User: My target is the outer-membrane lipoprotein LolB from Methylocucumis oryzae: MATPQTTGYSRQELISHYDLQRWMFAGRIAVTSSKDSWTANIAWQHVAEQEHLKLSGPWGQSATTIDLNQHEVVINRGTEGQKSSVEPEIFIQQQLGIAVPLLALRYWVLGLPEPGQNYQDVVSGFYQNGWLVEYPLMQVGEYLLPKKVIITHPKVKLKLVIDQWNFNES

My starting minibinder is: NDKEELLKAFKDILKENEEYFKKLNPEDKIDAEKLFYGMINSEDEEEYEEYKKKMKKRFENDPELQEILDDLFMAFLDKKEQQ

Predicted structure:
């Protein structure tokens, strides 16, 4: 196999990441849609099939947390959490204005398409389910993983900058 | 020290987008600088959010500047998170 000429995105080197059962990262996210535009710090902890996300401003106050499994989402914006009365992704869009499918996003942040769904390669990413996912910058720690992710749909754009990946047990 | 890193990040973003900024009229350029410096000097989240809103509104009809502003906002978040 010939050595790649660039050190950028390479799906082949990321395939084993489908087996990661525990990861976390911290970084920043910018979301732009027709109705709203916002930026936040983001911390994401993934353990098995559970997701815990924290979105916060520059002083760490006014944090929003999202706890998700395959069937239920709880969003907390202060003193009380709100449980979904509708499909988790619909509830998340209603509460946070994020139209991106969170269940797919947990794979997209790793540089991988959501499994079990068709996708089409592009130069530095892929197209899946109407979303263009691009990885303009990668980083190397214990693994090769994204540093910057751009996710685009006709009415929503999401930029993610990941400072550091962690895989600690706690 | 944190302001120096913020100013460096600001200058890097301006350099990456210098062709765009050469097209801005002087008033828009001055306004952008004033609002950005107001933001980096913010002392609490309410003040910061007010500057963000002013910047987004002031330049709401300029999608390219909106993209650049997102980069600036993320740079600010980055430096504040590290303190």
């Amino acid at each position: 196999m010939a050595t790649p000429q660039t050190t950028g995105y390479s799906r082949q080197e990321l395939i084993s990441h489908y087996d990661l059962q525990r990861w976390m990262f911290a970084g920043r996210i910018a979301v732009t849609s027709s109705k709203d535009s916002w930026t936040a710090n983001i911390a994401w902890q993934h353990v098995a099939e559970q997701e815990h996300l924290k979105l916060s401003g520059p002083w760490g106050q006014s944090a929003t947390t999202i706890d998700l499994n395959q069937h239920e989402v709880v969003i907390n914006r202060g003193t009380e959490g709100q449980k979904s009365s509708v499909e988790p992704e619909i509830f998340i869009q209603q509460q946070l204005g994020i139209a991106v499918p969170l269940l797919a996003l947990r794979y997209w942040v790793l540089g991988l398409p959501e499994p079990g769904q068709n996708y089409q390669d592009v130069v530095s990413g892929f197209y899946q389910n109407g979303w263009l996912v691009e990885y303009p910058l990668m980083q190397v720690g214990e693994y090769l993983l994204p540093k910057k992710v751009i996710i685009t749909h006709p009415k929503v754009k999401l930029k993610l900058v990941i400072d550091q990946w962690n895989f600690n047990e706690s | 020290n944190d302001k120096e890193e913020l100013l460096k990040a600001f200058k890097d973003i301006l350099k990456e987008n210098e062709e765009y900024f050469k097209k801005l009229n002087p008033e828009d350029k001055i306004d952008a600088e004033k609002l950005f410096y107001g933001m980096i000097n913010s002392e609490d989240e309410e003040e910061y959010e007010e500057y963000k809103k002013k910047m987004k509104k002031r330049f709401e009809n300029d999608p390219e500047l909106q993209e650049i502003l997102d980069d600036l906002f993320m740079a600010f978040l980055d430096k504040k998170e590290q303190q």

How does it sit?

Reply: Helices 3 and 4 lie against LolB's strands and an adjoining loop. Binder Met74 and Leu77 cover the area around target Arg28, while binder Tyr48 and Phe76 meet the loop's Pro58 and Trp59. Binder Glu67, Asp71 and Asp78 form salt bridges among target Lys157, Lys159 and Arg28. All structures here, and all gains or losses in binding, are computed rather than measured.

User: What does E67D do to binding?

Reply: Improvement, as predicted. Asp67 keeps the salt bridges to target Lys157 and Lys159 but leans on Lys159 instead of Lys157. The shorter acid may fit this pair better. This mutant becomes the reference.

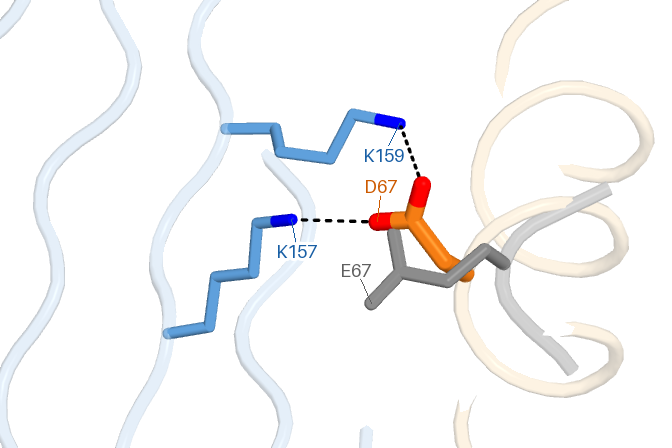
E67D beside target Lys157 and Lys159, with the old side chain gray, the new one orange and target residues blue. In every panel, a dashed line is a polar contact in that particular model; the text goes by what most predictions agree on, which may be fewer bonds.

User: Rate S42A as positive, negative or null for affinity.

Reply: Null, most likely, by prediction. Serine and alanine both merely graze target Trp59, so the hydroxyl seems dispensable. The reference stands.

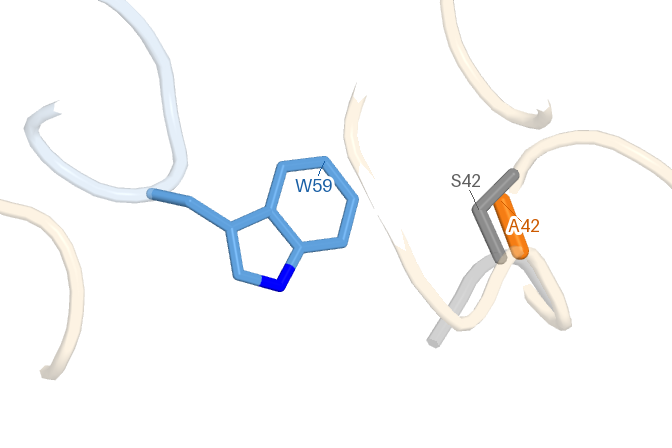
S42A near target Trp59.

User: Is Y48R/Q66H/D70F/D78E likely to strengthen binding?

Reply: No, it is predicted to weaken it greatly, and no reliable placement emerges. The mutations disturb Tyr48's contact with the target loop, Asp70's hydrogen bond to target Thr32 and Asp78's bridge to target Arg28. None can be blamed alone, and all are dropped.

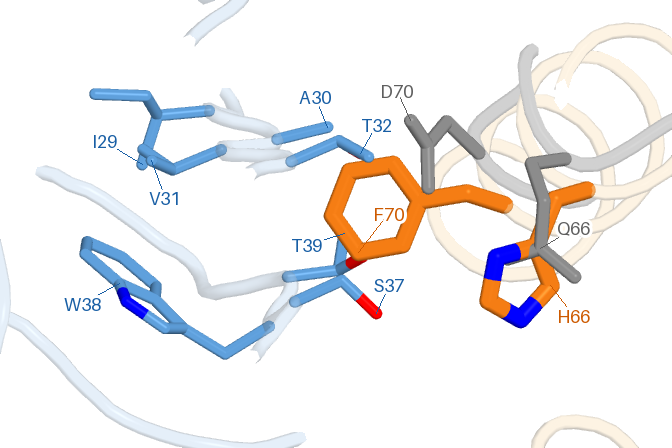
D70F and Q66H laid onto the reference pose, near target Ala30, Thr32 and Ser37.

User: With K56F, would the complex be more or less stable?

Reply: More stable, in the model. Lys56 hydrogen-bonds to target Ser37, whereas Phe56 rests along target Lys35, Asp36 and Ser37, and binder Asp70 takes over the bond. The ring's broader coverage probably helps. This is the new reference.

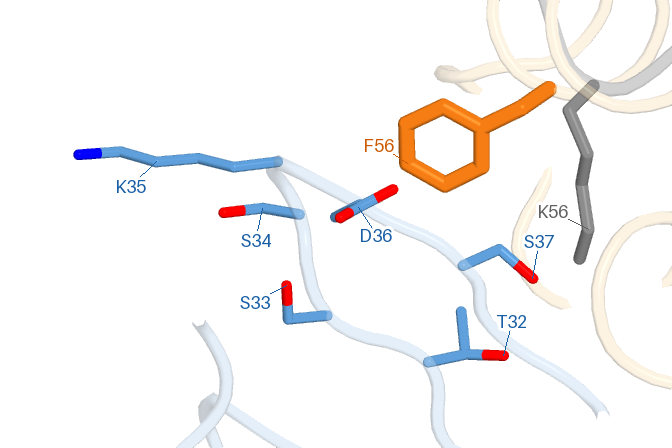
K56F beside target Lys35, Asp36 and Ser37.

User: What is the binding consequence of E81D?

Reply: None is predicted. Glu81 sits near the like charge of target Asp163, while Asp81 just brushes target Asn41 and is still an acid. The reference is unchanged.

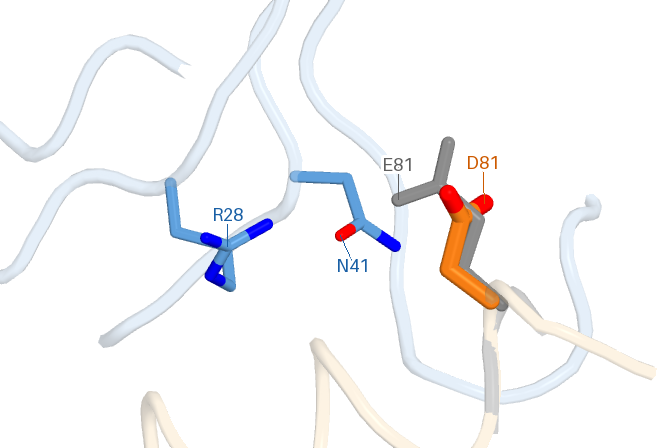
E81D near target Arg28 and Asn41.

User: Is D70I/M74F/L77H/K80I positive, negative or null?

Reply: Positive, the prediction says. Phe74 extends methionine's footprint to target Thr39 and Lys159. His77 keeps leucine's contacts and adds hydrogen bonds to target Thr39 and Asn41. Ile70 gives up its hydrogen bonds but stays on target Ala30, and Ile80 still meets target Pro58 and Trp59. Fuller packing and the new bonds plausibly help, though the credit can't be divided. All four enter the reference.

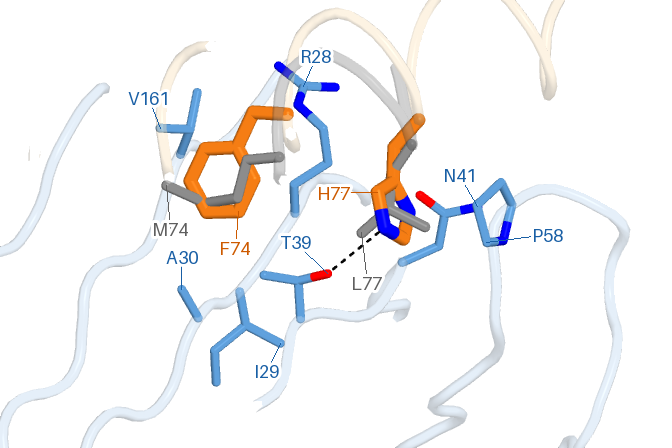
L77H and M74F among target Arg28, Ala30, Thr39 and Asn41.

User: Should F76H strengthen binding?

Reply: No, a large loss is expected. His76 touches target Trp59 as Phe76 does, and binder Asp78 loses its bridge to target Arg28. These contacts hardly explain such a drop, though a more polar ring may suit the spot poorly. Phe76 stays.

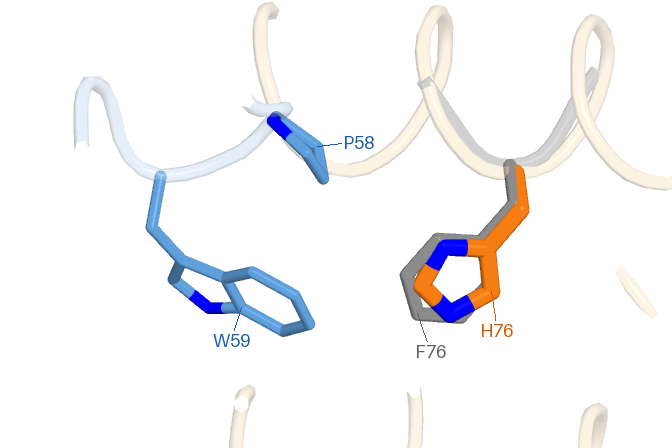
F76H beside target Pro58 and Trp59.

User: Would F56Y make the complex more or less stable?

Reply: Less stable, by prediction. In the current reference, Phe56 lies against target Ser37, Trp38 and Thr39, but Tyr56 keeps only Ser37. The added hydroxyl may push the ring out of place, so Phe56 is retained.

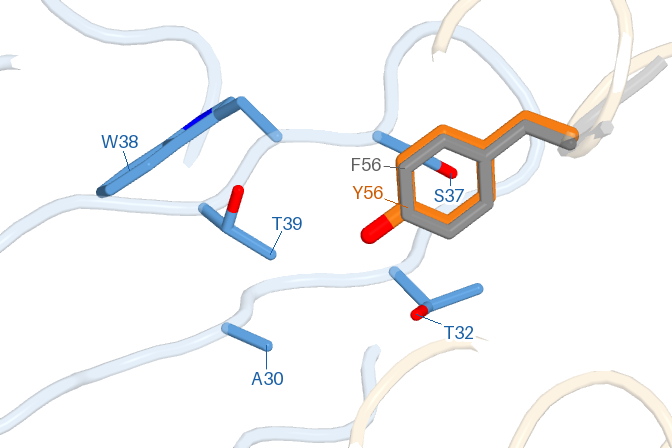
F56Y near target Ser37, Trp38 and Thr39.

User: Sum up the effect of Q66A.

Reply: Decline, according to the model. Gln66 only skims target Thr32 and alanine makes no lasting contact, which leaves the loss largely unexplained. Gln66 stays.

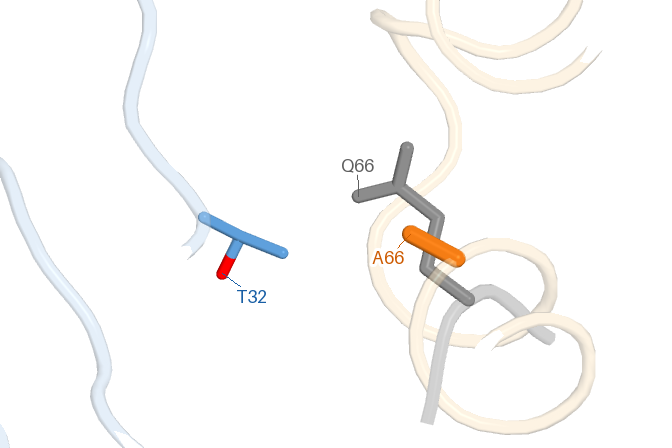
Q66A near target Thr32.

User: How would you rate D44T/E81K for affinity?

Reply: Strongly positive, as predicted. Thr44 loses a faint touch on target Trp59. Lys81 grazes target Ala26 and Pro58, and neither it nor binder Asp78 now has a charge clash with target Asp163, although Asp78 loses its bridge to target Arg28. Relief of repulsion may contribute, but neither mutation is tested alone. Both join the reference.

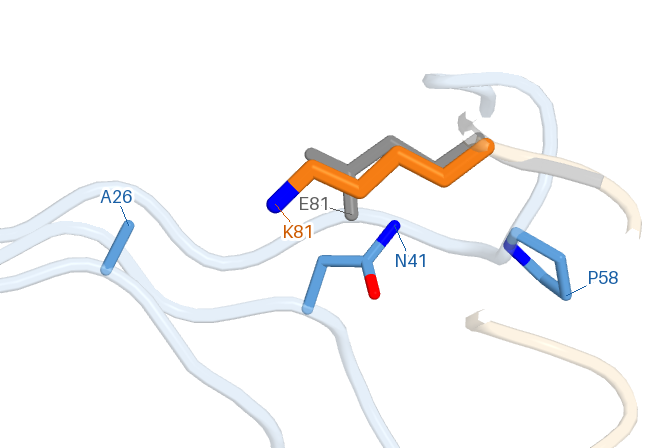
E81K near target Ala26, Asn41 and Pro58.

User: Is F56N/D67Q/F73I/H77R likely to tighten binding?

Reply: No, predicted binding is much weaker, with no trustworthy arrangement. The mutant removes Asp67's charge opposite target Lys157 and the rings at binder positions 56, 73 and 77, which all touch target Thr39. Any of these losses could matter. The reference holds.

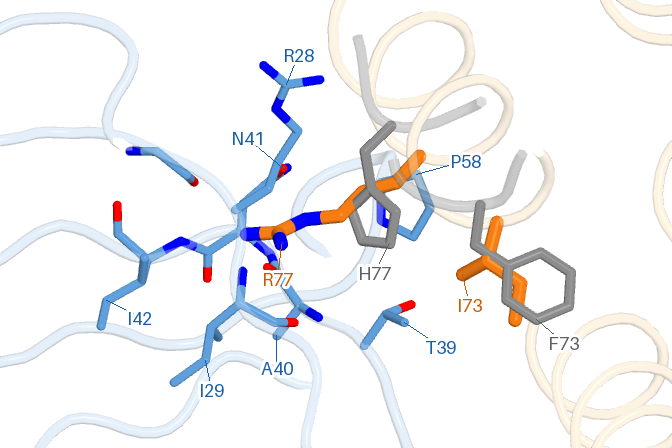
H77R and F73I laid onto the reference pose, near target Arg28, Thr39 and Asn41.

User: If Y48V went in, would the complex gain or lose stability?

Reply: It is modelled as about equally stable. Val48 keeps target Trp59 but loses Pro58. Binder Glu45 perhaps compensates by reaching Pro58 and bonding to Trp59's backbone, although binder Glu49 and His77 each lose a hydrogen bond. The reference keeps Tyr48.

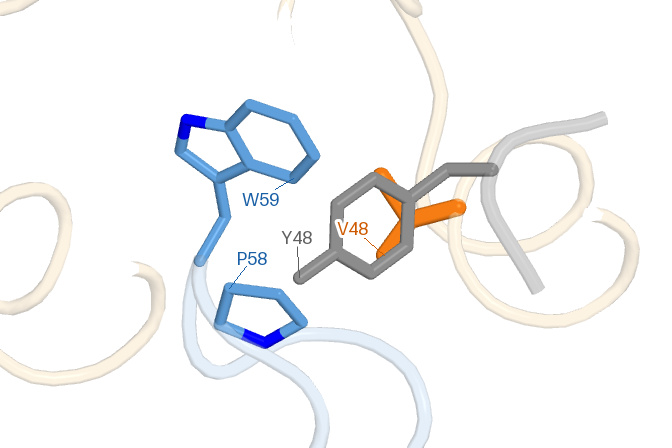
Y48V beside target Pro58 and Trp59.

User: What follows for binding from F56N/D71Y?

Reply: A steep predicted decline, with the binder's position left uncertain. Asparagine is probably too small and polar to replace Phe56 across target Thr32 and Ser37 through Thr39, and tyrosine cannot replace Asp71's salt bridge to target Lys159. Either could be responsible, and neither is kept.

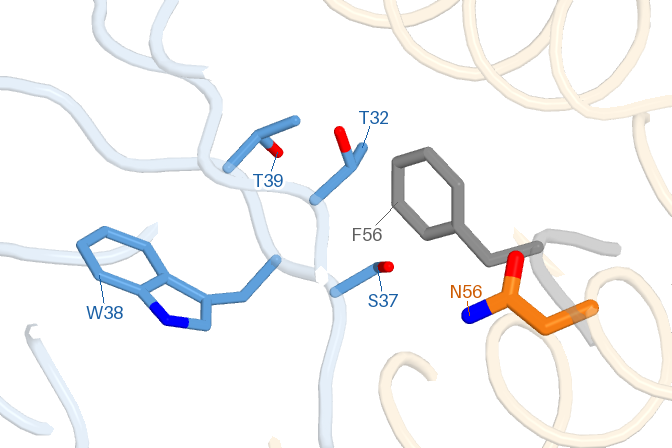
F56N laid onto the reference pose, near target Thr32, Ser37, Trp38 and Thr39.

User: Positive, negative or null for D2P/E45D/F56Y/F74W?

Reply: Strongly negative, in the prediction, and the binder shifts. Pro2 loses a hydrogen bond to target Trp59, and Tyr56 and Trp74 both leave target Thr39. Trp74 also loses the backbone bond to target Arg28. New backbone bonds from Asp45 and Tyr56 to the target apparently cannot compensate. F56Y is already unfavorable alone, so tryptophan's share is unclear. The reference remains.

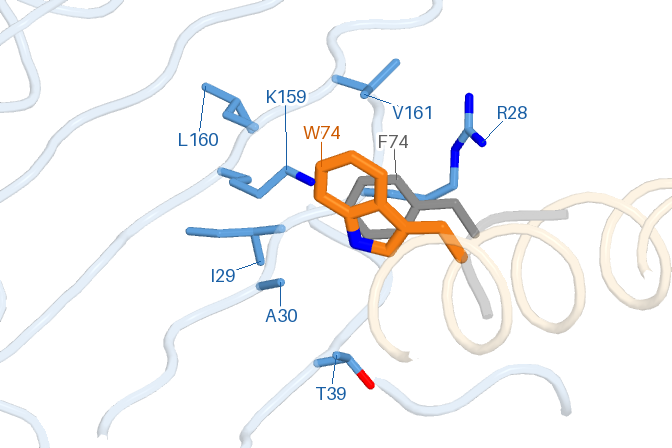
F74W among target Arg28, Ala30, Thr39, Lys159 and Val161.

User: Would F74M/H77T strengthen binding?

Reply: No, it is expected to be far weaker, and no dependable pose appears. The mutant gives up Phe74's broad packing and His77's bonds to target Thr39 and Asn41. Earlier designs accommodate Met74 alongside Leu77, so short threonine or the combination may be the problem. Both rings stay.

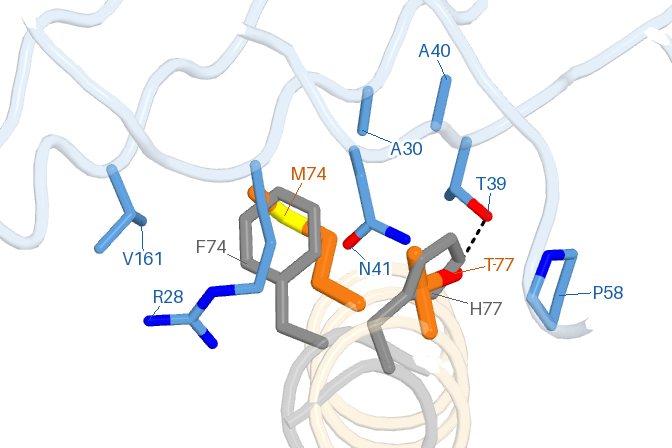
F74M and H77T near target Arg28, Thr39, Asn41 and Val161.

User: Is the complex more or less stable with D67Y?

Reply: Much less stable, as modelled. Tyr67 rests against target Lys157 without a salt bridge, and binder Phe74 loses target Thr39. Since both glutamate and aspartate pair with that lysine, charge seems important here. Asp67 stays.

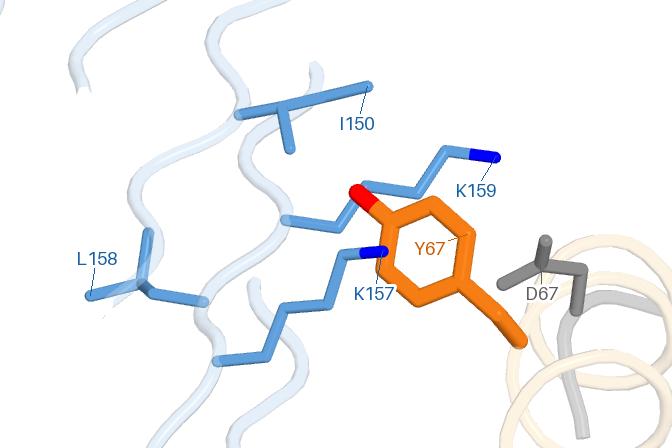
D67Y beside target Lys157 and Lys159.

User: Which design is best overall, and what does LolB want from a binder?

Reply: The best carries D44T/K56F/E67D/D70I/M74F/L77H/K80I/E81K. It is predicted to bind far better than the start, with a confidently modelled interface: NDKEELLKAFKDILKENEEYFKKLNPEDKIDAEKLFYGMINSETEEEYEEYKKKMFKRFENDPELQDILIDLFFAFHDKIKQQ

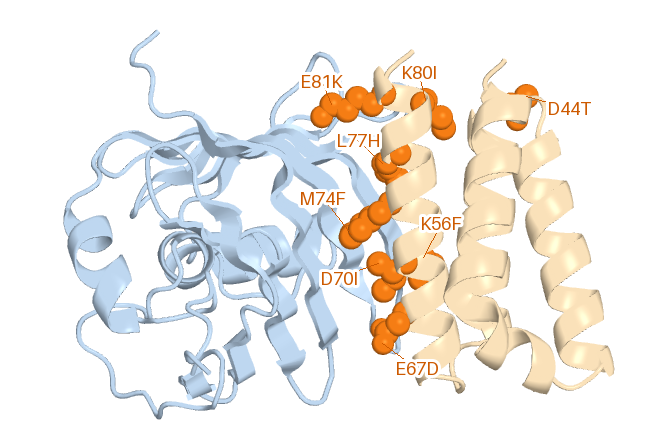
The final complex, with the target pale blue, the binder pale orange and side chains that differ from the start as orange spheres.

The predictions favor rings against LolB's strands: binder Phe56 over target Ser37 through Thr39, Phe74 between target Arg28 and Val161, and His77 bonding to target Thr39 and Asn41. Binder Ile70 and Phe73 flank them, and Ile80 meets target Pro58 and Trp59. Support for Ile70, Phe73, Phe74, His77 and Ile80 comes only from combined mutations.

They also favor acids facing the target's lysines, with binder Asp67 at Lys157 and Asp71 at Lys159. Near target Asp163, binder Lys81 is favored together with Thr44. Binder position 42 tolerates alanine and position 48 valine. The changes to avoid, as predicted, are tyrosine at binder position 56 or 67, histidine at 76, alanine at 66, and replacing several central rings at once.